# Mutating a nanobody against a Desulfobacula redox disulfide domain protein

The target is a hybrid cluster protein-associated redox disulfide domain-containing protein from Desulfobacula, possibly just one domain of it.

Target sequence: MSGKKKQVQNRITQQMTVLDVVSTCEKTLPVFKEYDAIAGECICCKSLFESIHSVAKKYDFDLQKLLNRLNAAASSNLL

Starting nanobody: EVQLVESGGGLVQPGGSLRLSCAASGRGVSFDAVGWFRQAPGKGRELVASIIVRWDETYYPDSVEGRFTISRDNAKRMVYLQMNSLRAEDTAVYYCAAARRRRGEPSKIYWGQGTQVTVSS

A model of the two together, with the target as the first chain:
Amino acid sequence: MSGKKKQVQNRITQQMTVLDVVSTCEKTLPVFKEYDAIAGECICCKSLFESIHSVAKKYDFDLQKLLNRLNAAASSNLL
Amino acid sequence: EVQLVESGGGLVQPGGSLRLSCAASGRGVSFDAVGWFRQAPGKGRELVASIIVRWDETYYPDSVEGRFTISRDNAKRMVYLQMNSLRAEDTAVYYCAAARRRRGEPSKIYWGQGTQVTVSS
Repeated sequence: MSGKKKQVQNRITQQMTVLDVVSTCEKTLPVFKEYDAIAGECICCKSLFESIHSVAKKYDFDLQKLLNRLNAAASSNLL
Repeated sequence: EVQLVESGGGLVQPGGSLRLSCAASGRGVSFDAVGWFRQAPGKGRELVASIIVRWDETYYPDSVEGRFTISRDNAKRMVYLQMNSLRAEDTAVYYCAAARRRRGEPSKIYWGQGTQVTVSS
């Protein structure tokens, strides 16, 4: 996964599935858990095979904010 | 070629149990996630159990948590769904699903043909 220096190109995009995102970096799991409270249900439980775009539309999330949060988590580079 | 084949469906009384099986074919094929979906008449297909292979983590929605258990046997290339304390609302066609991550593309999802589960008095 990422090292101490950030990798910025082609990280997390709206076309990736929840599975793609969490499999890339385990640190994105807590981001989904935070959004579960807003969604009222477990996103990984219901939407694992759905795209980030679809998840944002389904639960009325701000897509860009969600992507920013996921990319920030993935860029923490320490495990 | 990847093929998923479900079995184990049938008619069961409320409170009963069933174990669904899913056989995966295809030499050298690996998956990044496996799961079970169900679709009741007139409703959309919903995920009811999954495993993320890399982290060996399982997920269940609230509607089935504590009653359904997904498991897998890699040597036999099998995925299972143990369903306990079945209710009428669990009546649906159940589909085995598996996902393979692709470089630069969304995961590819493979589907079985489905097996009917009917929970009725």

The site spans target Q15 to L29 and C42 to F49, both partly helix and partly loop. Numbering is sequential along each chain and follows no antibody scheme. All structures and binding changes here are computed by a structure prediction model, not measured.

Each trial mutates the nanobody and is compared with the baseline, the best design so far.

## Trial 1: D32L + V34L

Q: In CDR1, D32 grazes target L19 and V34 grazes target F49. What happens when both become leucine?

A: Predicted affinity rises, and this becomes the baseline. L32 packs on L19, plausibly suiting that hydrophobic residue better than a carboxylate does. L34 makes no steady contact, but neighboring A33 now packs on F49. Neither mutation is tested alone.

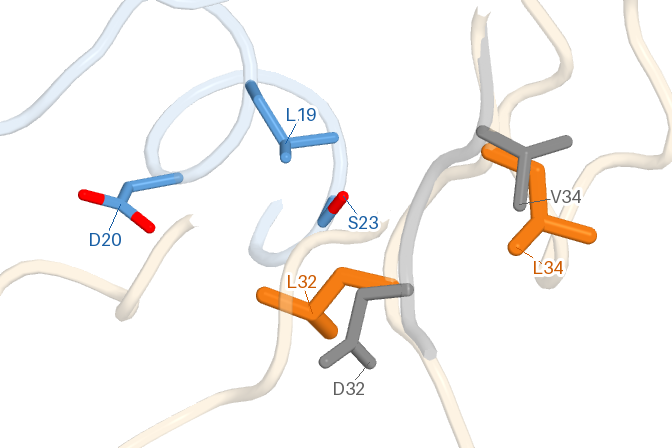
D32L + V34L near target L19, D20 and S23, with old side chains gray, new ones orange and target residues blue. Only one of the repeated predictions is pictured each time, with dashes for its possible hydrogen bonds; some don't hold up in repeat predictions, and the text doesn't count them.

## Trial 2: I52N + E105R

Q: I52 in CDR2 packs on target L19 and L48, while E105 in CDR3 has no steady contact. How do asparagine and arginine fare?

A: Predicted affinity falls sharply, and no reliable pose emerges. A polar amide probably suits the two leucines poorly, though the charge reversal may contribute.

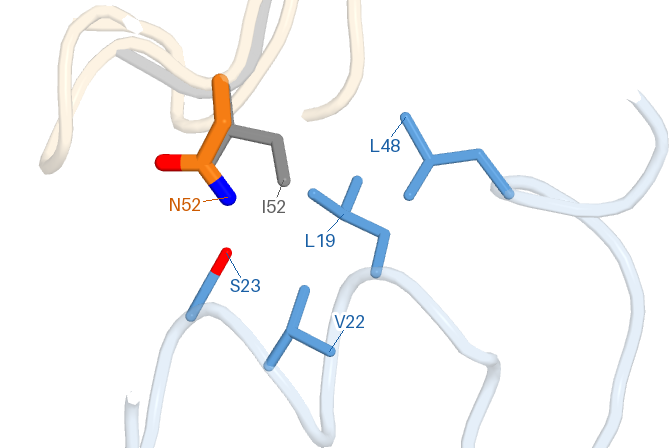
I52N overlaid on the baseline's pose, near target L19, V22 and L48.

## Trial 3: R101K

Q: R101 in CDR3 only brushes target S23 and T24. What does lysine do?

A: Predicted binding is essentially unchanged, so the baseline stays. K101 grazes target D20, and neither basic residue appears to contribute much.

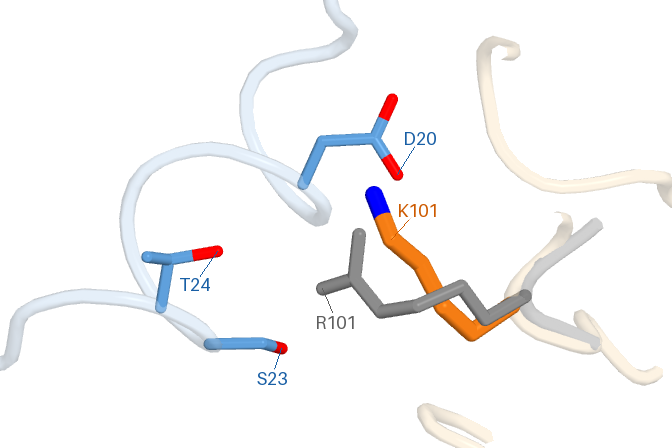
R101K near target D20, S23 and T24.

## Trial 4: S50Q + I109N

Q: S50 in CDR2 grazes target L48 and F49, and I109 in CDR3 packs on F49. What follows when both become amides?

A: The variant is a much poorer predicted binder. Q50 hydrogen-bonds to the target C44 backbone and packs on L48, and N109 still meets F49. However, nanobody L47 loses F49 and I52 loses L48, suggesting disturbed hydrophobic packing.

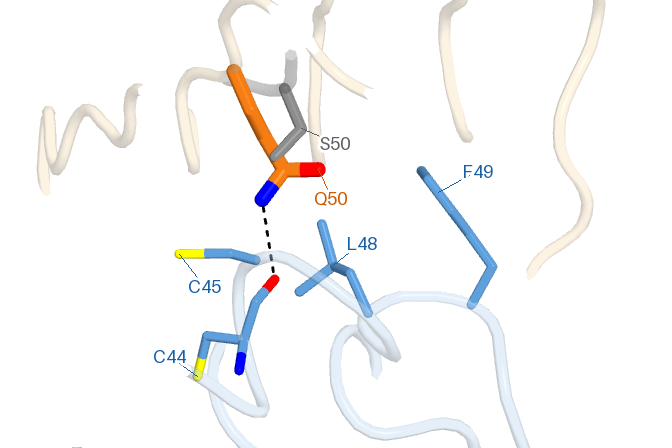
S50Q near target C44, L48 and F49.

## Trial 5: E57W + A99I

Q: E57 in CDR2 lightly touches target L29, and A99 in CDR3 packs on target F49. What do larger hydrophobic residues do?

A: The pair is computed to be strongly unfavorable, with no dependable pose. Crowding at either position is possible.

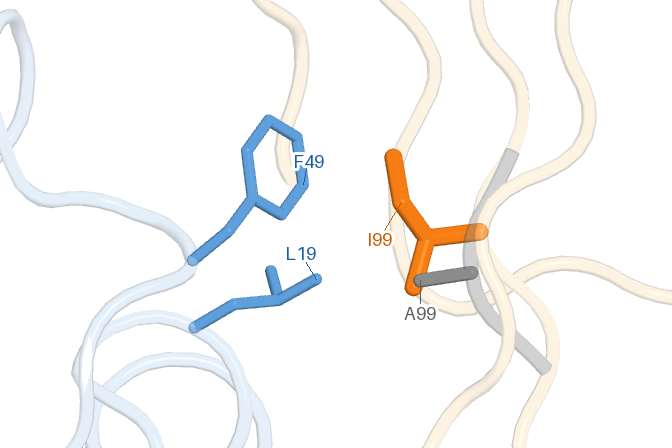
A99I near target L19 and F49.

## Trial 6: S107K

Q: S107 in CDR3 hydrogen-bonds to target D20 through its backbone and side chain. How does lysine compare?

A: Predicted binding is greatly reduced, and the pose becomes uncertain. Despite its complementary charge, lysine is probably unable to reproduce the hydroxyl's close-range bond.

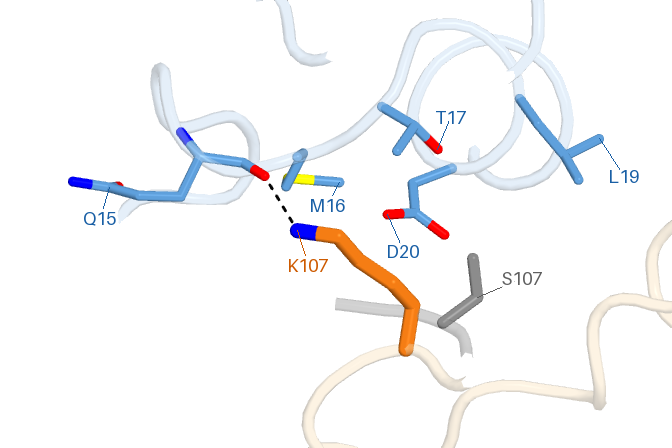
S107K near target T17, L19 and D20.

## Trial 7: I52V + P106V

Q: I52 packs on target L19 and L48, while P106 in CDR3 skims target Q15 and D20. What if both become valine?

A: Predicted affinity holds about level, and the baseline stays. V52 keeps both leucine contacts, while V106 and nanobody E105 pack on target M16. A slightly smaller hydrophobe seems tolerable at 52.

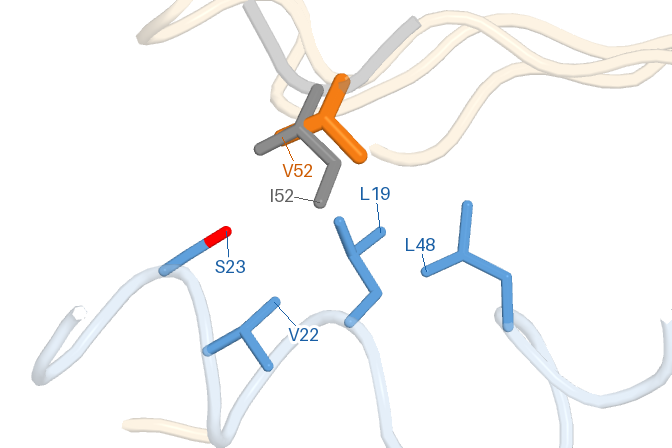
I52V near target L19, V22 and L48.

## Trial 8: W55Y + E57M

Q: In CDR2, W55 packs on target E26 and E57 grazes target L29. How do tyrosine and methionine fare?

A: The variant outperforms the baseline by far in silico and replaces it. Y55 still packs on E26 and hydrogen-bonds to the backbone of V22 and E26. M57 packs on L29 and removes a negative charge near E26. Either mutation or both could explain the gain.

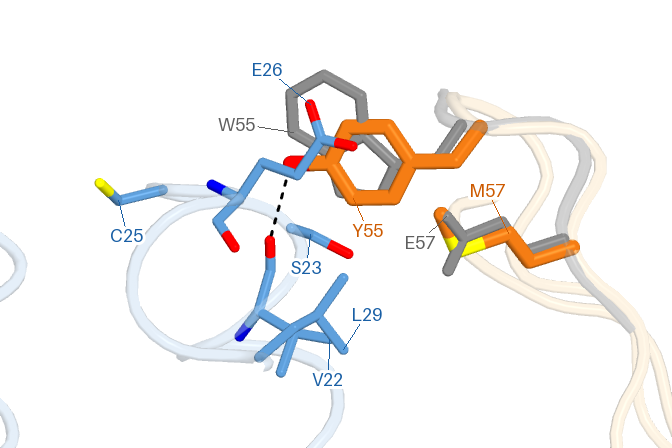
W55Y + E57M near target V22, E26 and L29.

## Trial 9: Y59D + I109P

Q: Y59 in CDR2 packs on target C44 and C45, and I109 on target F49. What do aspartate and proline do?

A: Predicted affinity drops steeply. D59 hardly reaches C45, and although P109 touches F49, nanobody A33 and L47 lose it. A new salt bridge from nanobody E46 to target K46 apparently cannot offset the lost packing.

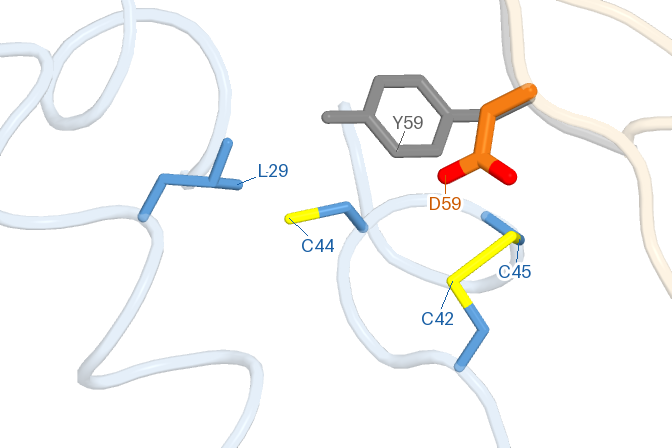
Y59D near target C42, C44 and C45.

## Trial 10: R54K + Y55L

Q: R54 in CDR2 hydrogen-bonds to the target S23 backbone, and Y55 to that of V22 and E26. How do lysine and leucine compare?

A: Predicted binding is much reduced. K54 only grazes S23, and L55 packs on E26 without hydrogen bonding. The missing backbone bonds are the likely cost.

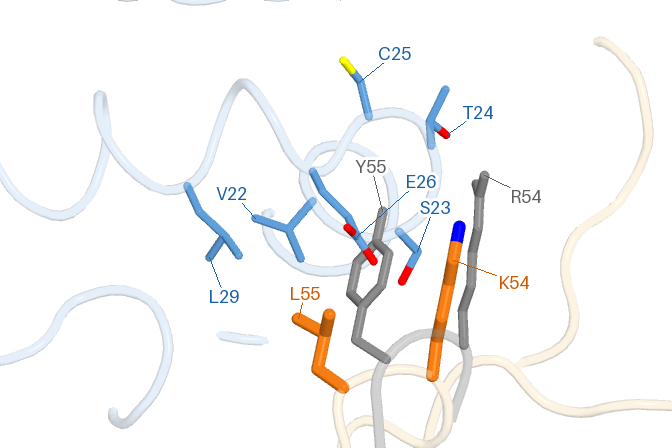
R54K + Y55L near target V22, S23 and E26.

## Trial 11: R54I + Y55W

Q: The same residues bond to the target backbone at S23, V22 and E26. What about isoleucine and tryptophan?

A: This variant underperforms badly in silico. I54 packs on S23 but has no side-chain donor. W55 bonds to V22 and only packs on E26, so each mutation gives up a backbone partner, which may explain the drop.

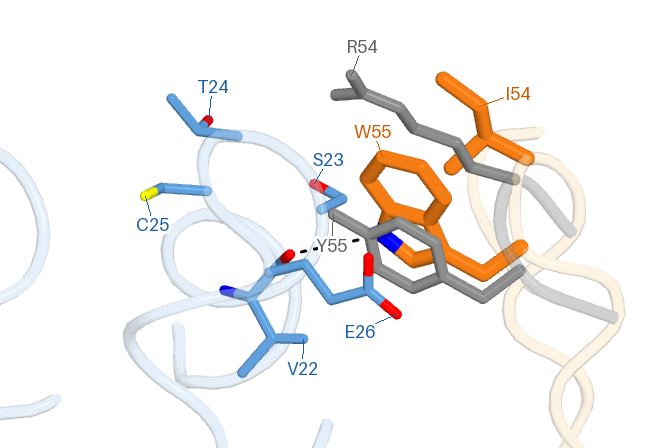
R54I + Y55W near target V22, S23 and E26.

## Trial 12: G28D

Q: G28 in CDR1 has no steady target contact. What does aspartate change?

A: Predicted binding is about the same, and the baseline stands. D28 also stays clear of the target.

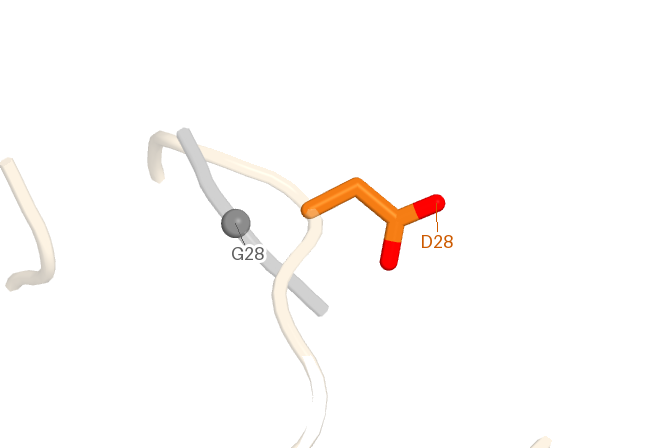
G28D, with no target residue close enough to draw.

## Trial 13: Y55H

Q: Y55 packs on target E26 and bonds to the V22 and E26 backbone. How does histidine do?

A: Predicted affinity falls a long way. H55 makes no steady contact, and neighboring R54 loses its bond to target S23. The shorter side chain probably cannot reach as tyrosine does.

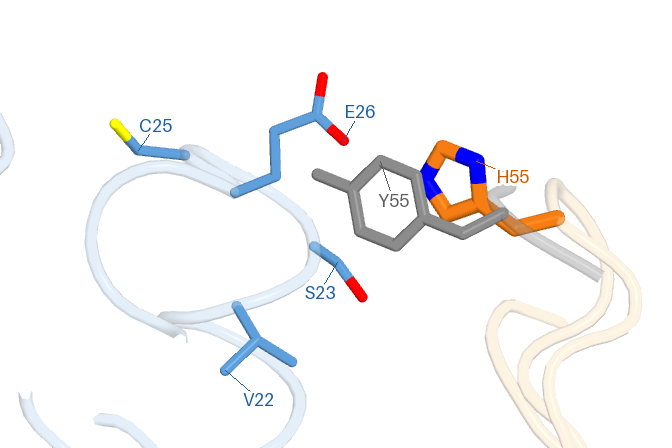
Y55H near target V22, S23 and E26.

## Trial 14: A33D

Q: A33 in CDR1 packs on target L19 and F49. What does aspartate do there?

A: It is computed to be highly unfavorable and yields no trustworthy pose. A larger, charged group probably fits badly between these hydrophobic residues.

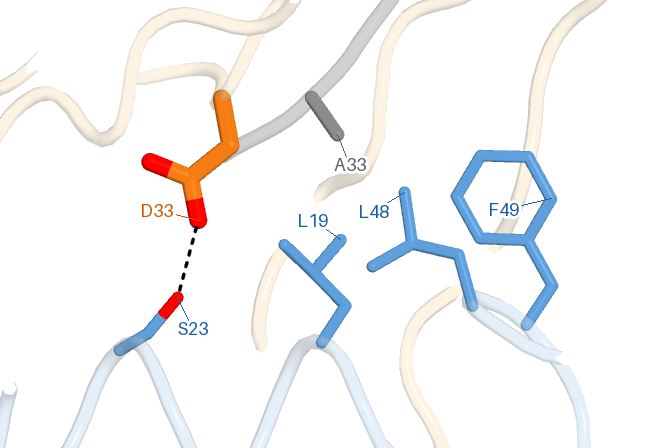
A33D near target L19, L48 and F49.

## Trial 15: L32I + S107G

Q: L32 packs on target L19, and S107 hydrogen-bonds to target D20. How do isoleucine and glycine fare?

A: The result is a far poorer predicted binder. I32 still packs on L19, but G107 bonds to D20 only through its backbone, and nanobody P106 loses target Q15. The missing hydroxyl is the likelier cause, though it is not isolated.

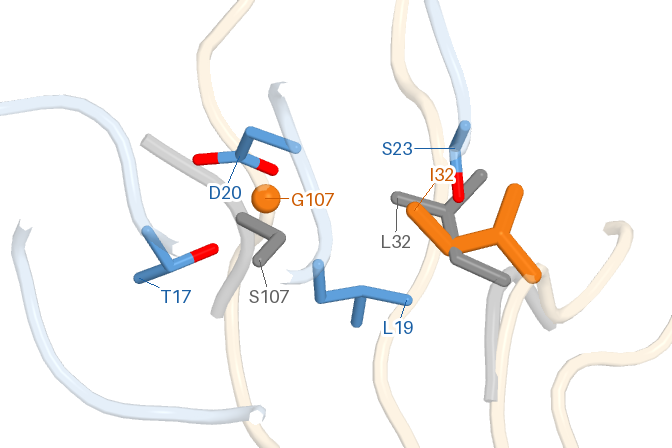
L32I + S107G near target T17, L19 and D20.

## Trial 16: L32H + Y55F

Q: L32 rests on target L19, and Y55 bonds to the target V22 and E26 backbone. What follows with histidine and phenylalanine?

A: Predicted binding is sharply reduced. H32 keeps L19, while F55 packs on S23, T24 and E26 without hydrogen bonds. Nanobody A33 and L47 lose target F49. Removing the hydroxyl may let the interface shift, though H32 could share responsibility.

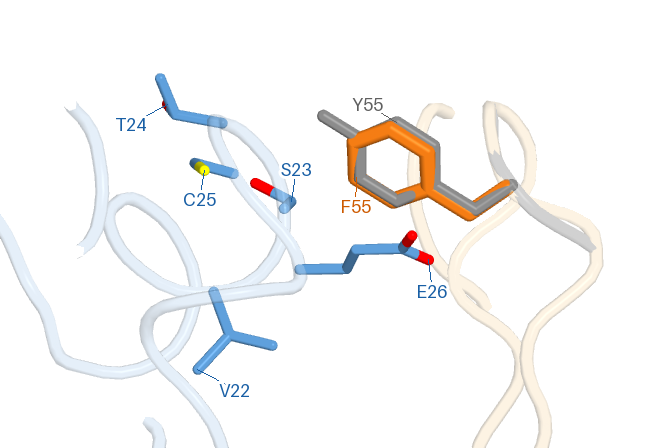
Y55F near target V22, S23 and E26, with the baseline overlaid on the new pose.

## Trial 17: A33S

Q: A33 lies against target L19 and F49. What does adding a hydroxyl do?

A: Predicted affinity falls steeply. S33 keeps those contacts, but nanobody I52 loses L19, and L47 loses target K46 and F49. Even slight extra bulk or polarity seems to disturb nearby packing.

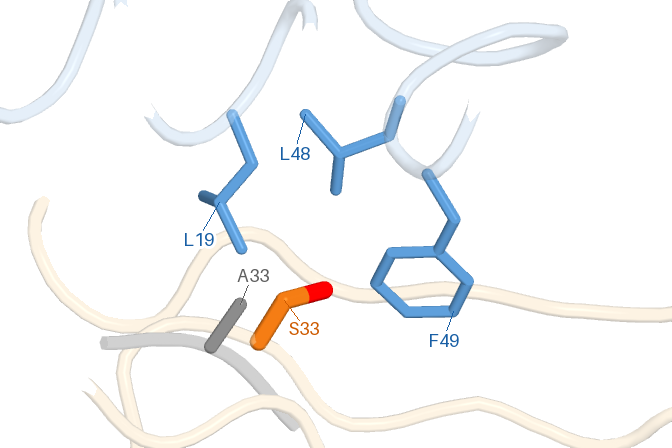
A33S near target L19, L48 and F49.

## Trial 18: M57Y + S107A

Q: M57 packs on target L29, and S107 bonds to target D20. How do tyrosine and alanine compare?

A: The pair underperforms heavily in silico, with no reliable pose. The lost hydroxyl, the rigid ring at 57 or both may be responsible.

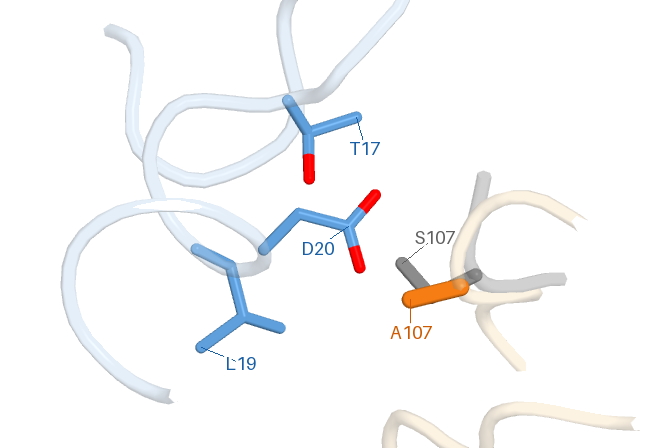
S107A near target T17, L19 and D20.

## Trial 19: A33G

Q: A33 contacts target L19 and F49. What happens without its methyl group?

A: Predicted binding is improved, and this becomes the baseline. G33 only brushes those residues, but nanobody I52 gains target V22, Y55 gains L29 and P106 gains M16. Less bulk may let the surfaces settle closer, which also fits the serine and aspartate results.

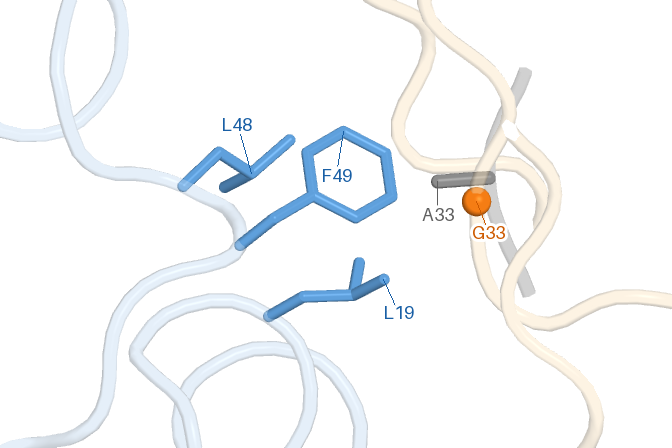
A33G near target L19, L48 and F49.

## The final design

The best design carries D32L + A33G + V34L + W55Y + E57M. It is a far better predicted binder than the start, with a confidently modelled interface.

Final sequence: EVQLVESGGGLVQPGGSLRLSCAASGRGVSFLGLGWFRQAPGKGRELVASIIVRYDMTYYPDSVEGRFTISRDNAKRMVYLQMNSLRAEDTAVYYCAAARRRRGEPSKIYWGQGTQVTVSS

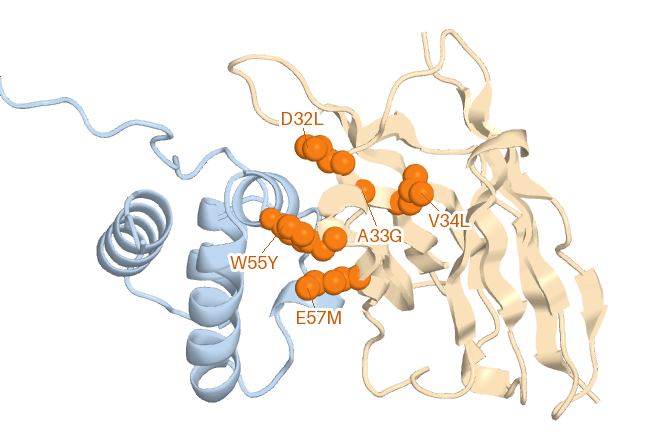
The final complex, with the target pale blue, the nanobody pale orange and mutated side chains as orange spheres.

## What this target wants

The predictions favor hydrophobic cover for target L19, L48 and F49. Nanobody L32 and I52 serve L19, with I52 also reaching L48, while A99, I109 and framework F37 and L47 surround F49. Position 33 does best as glycine. Flexible M57 packs on target L29, and aromatic Y59 on C44 and C45.

The favored polar contacts are precise: S107 to target D20, R54 to the S23 backbone, and Y55 to the V22 and E26 backbone.

The predictions argue against serine or aspartate at 33, lysine at 107 and histidine at 55. Evidence from paired mutations, which is less certain, also discourages other replacements at 54, 55 and 107, polar residues at 52 or 109, aspartate at 59, and added bulk at 50, 57 or 99.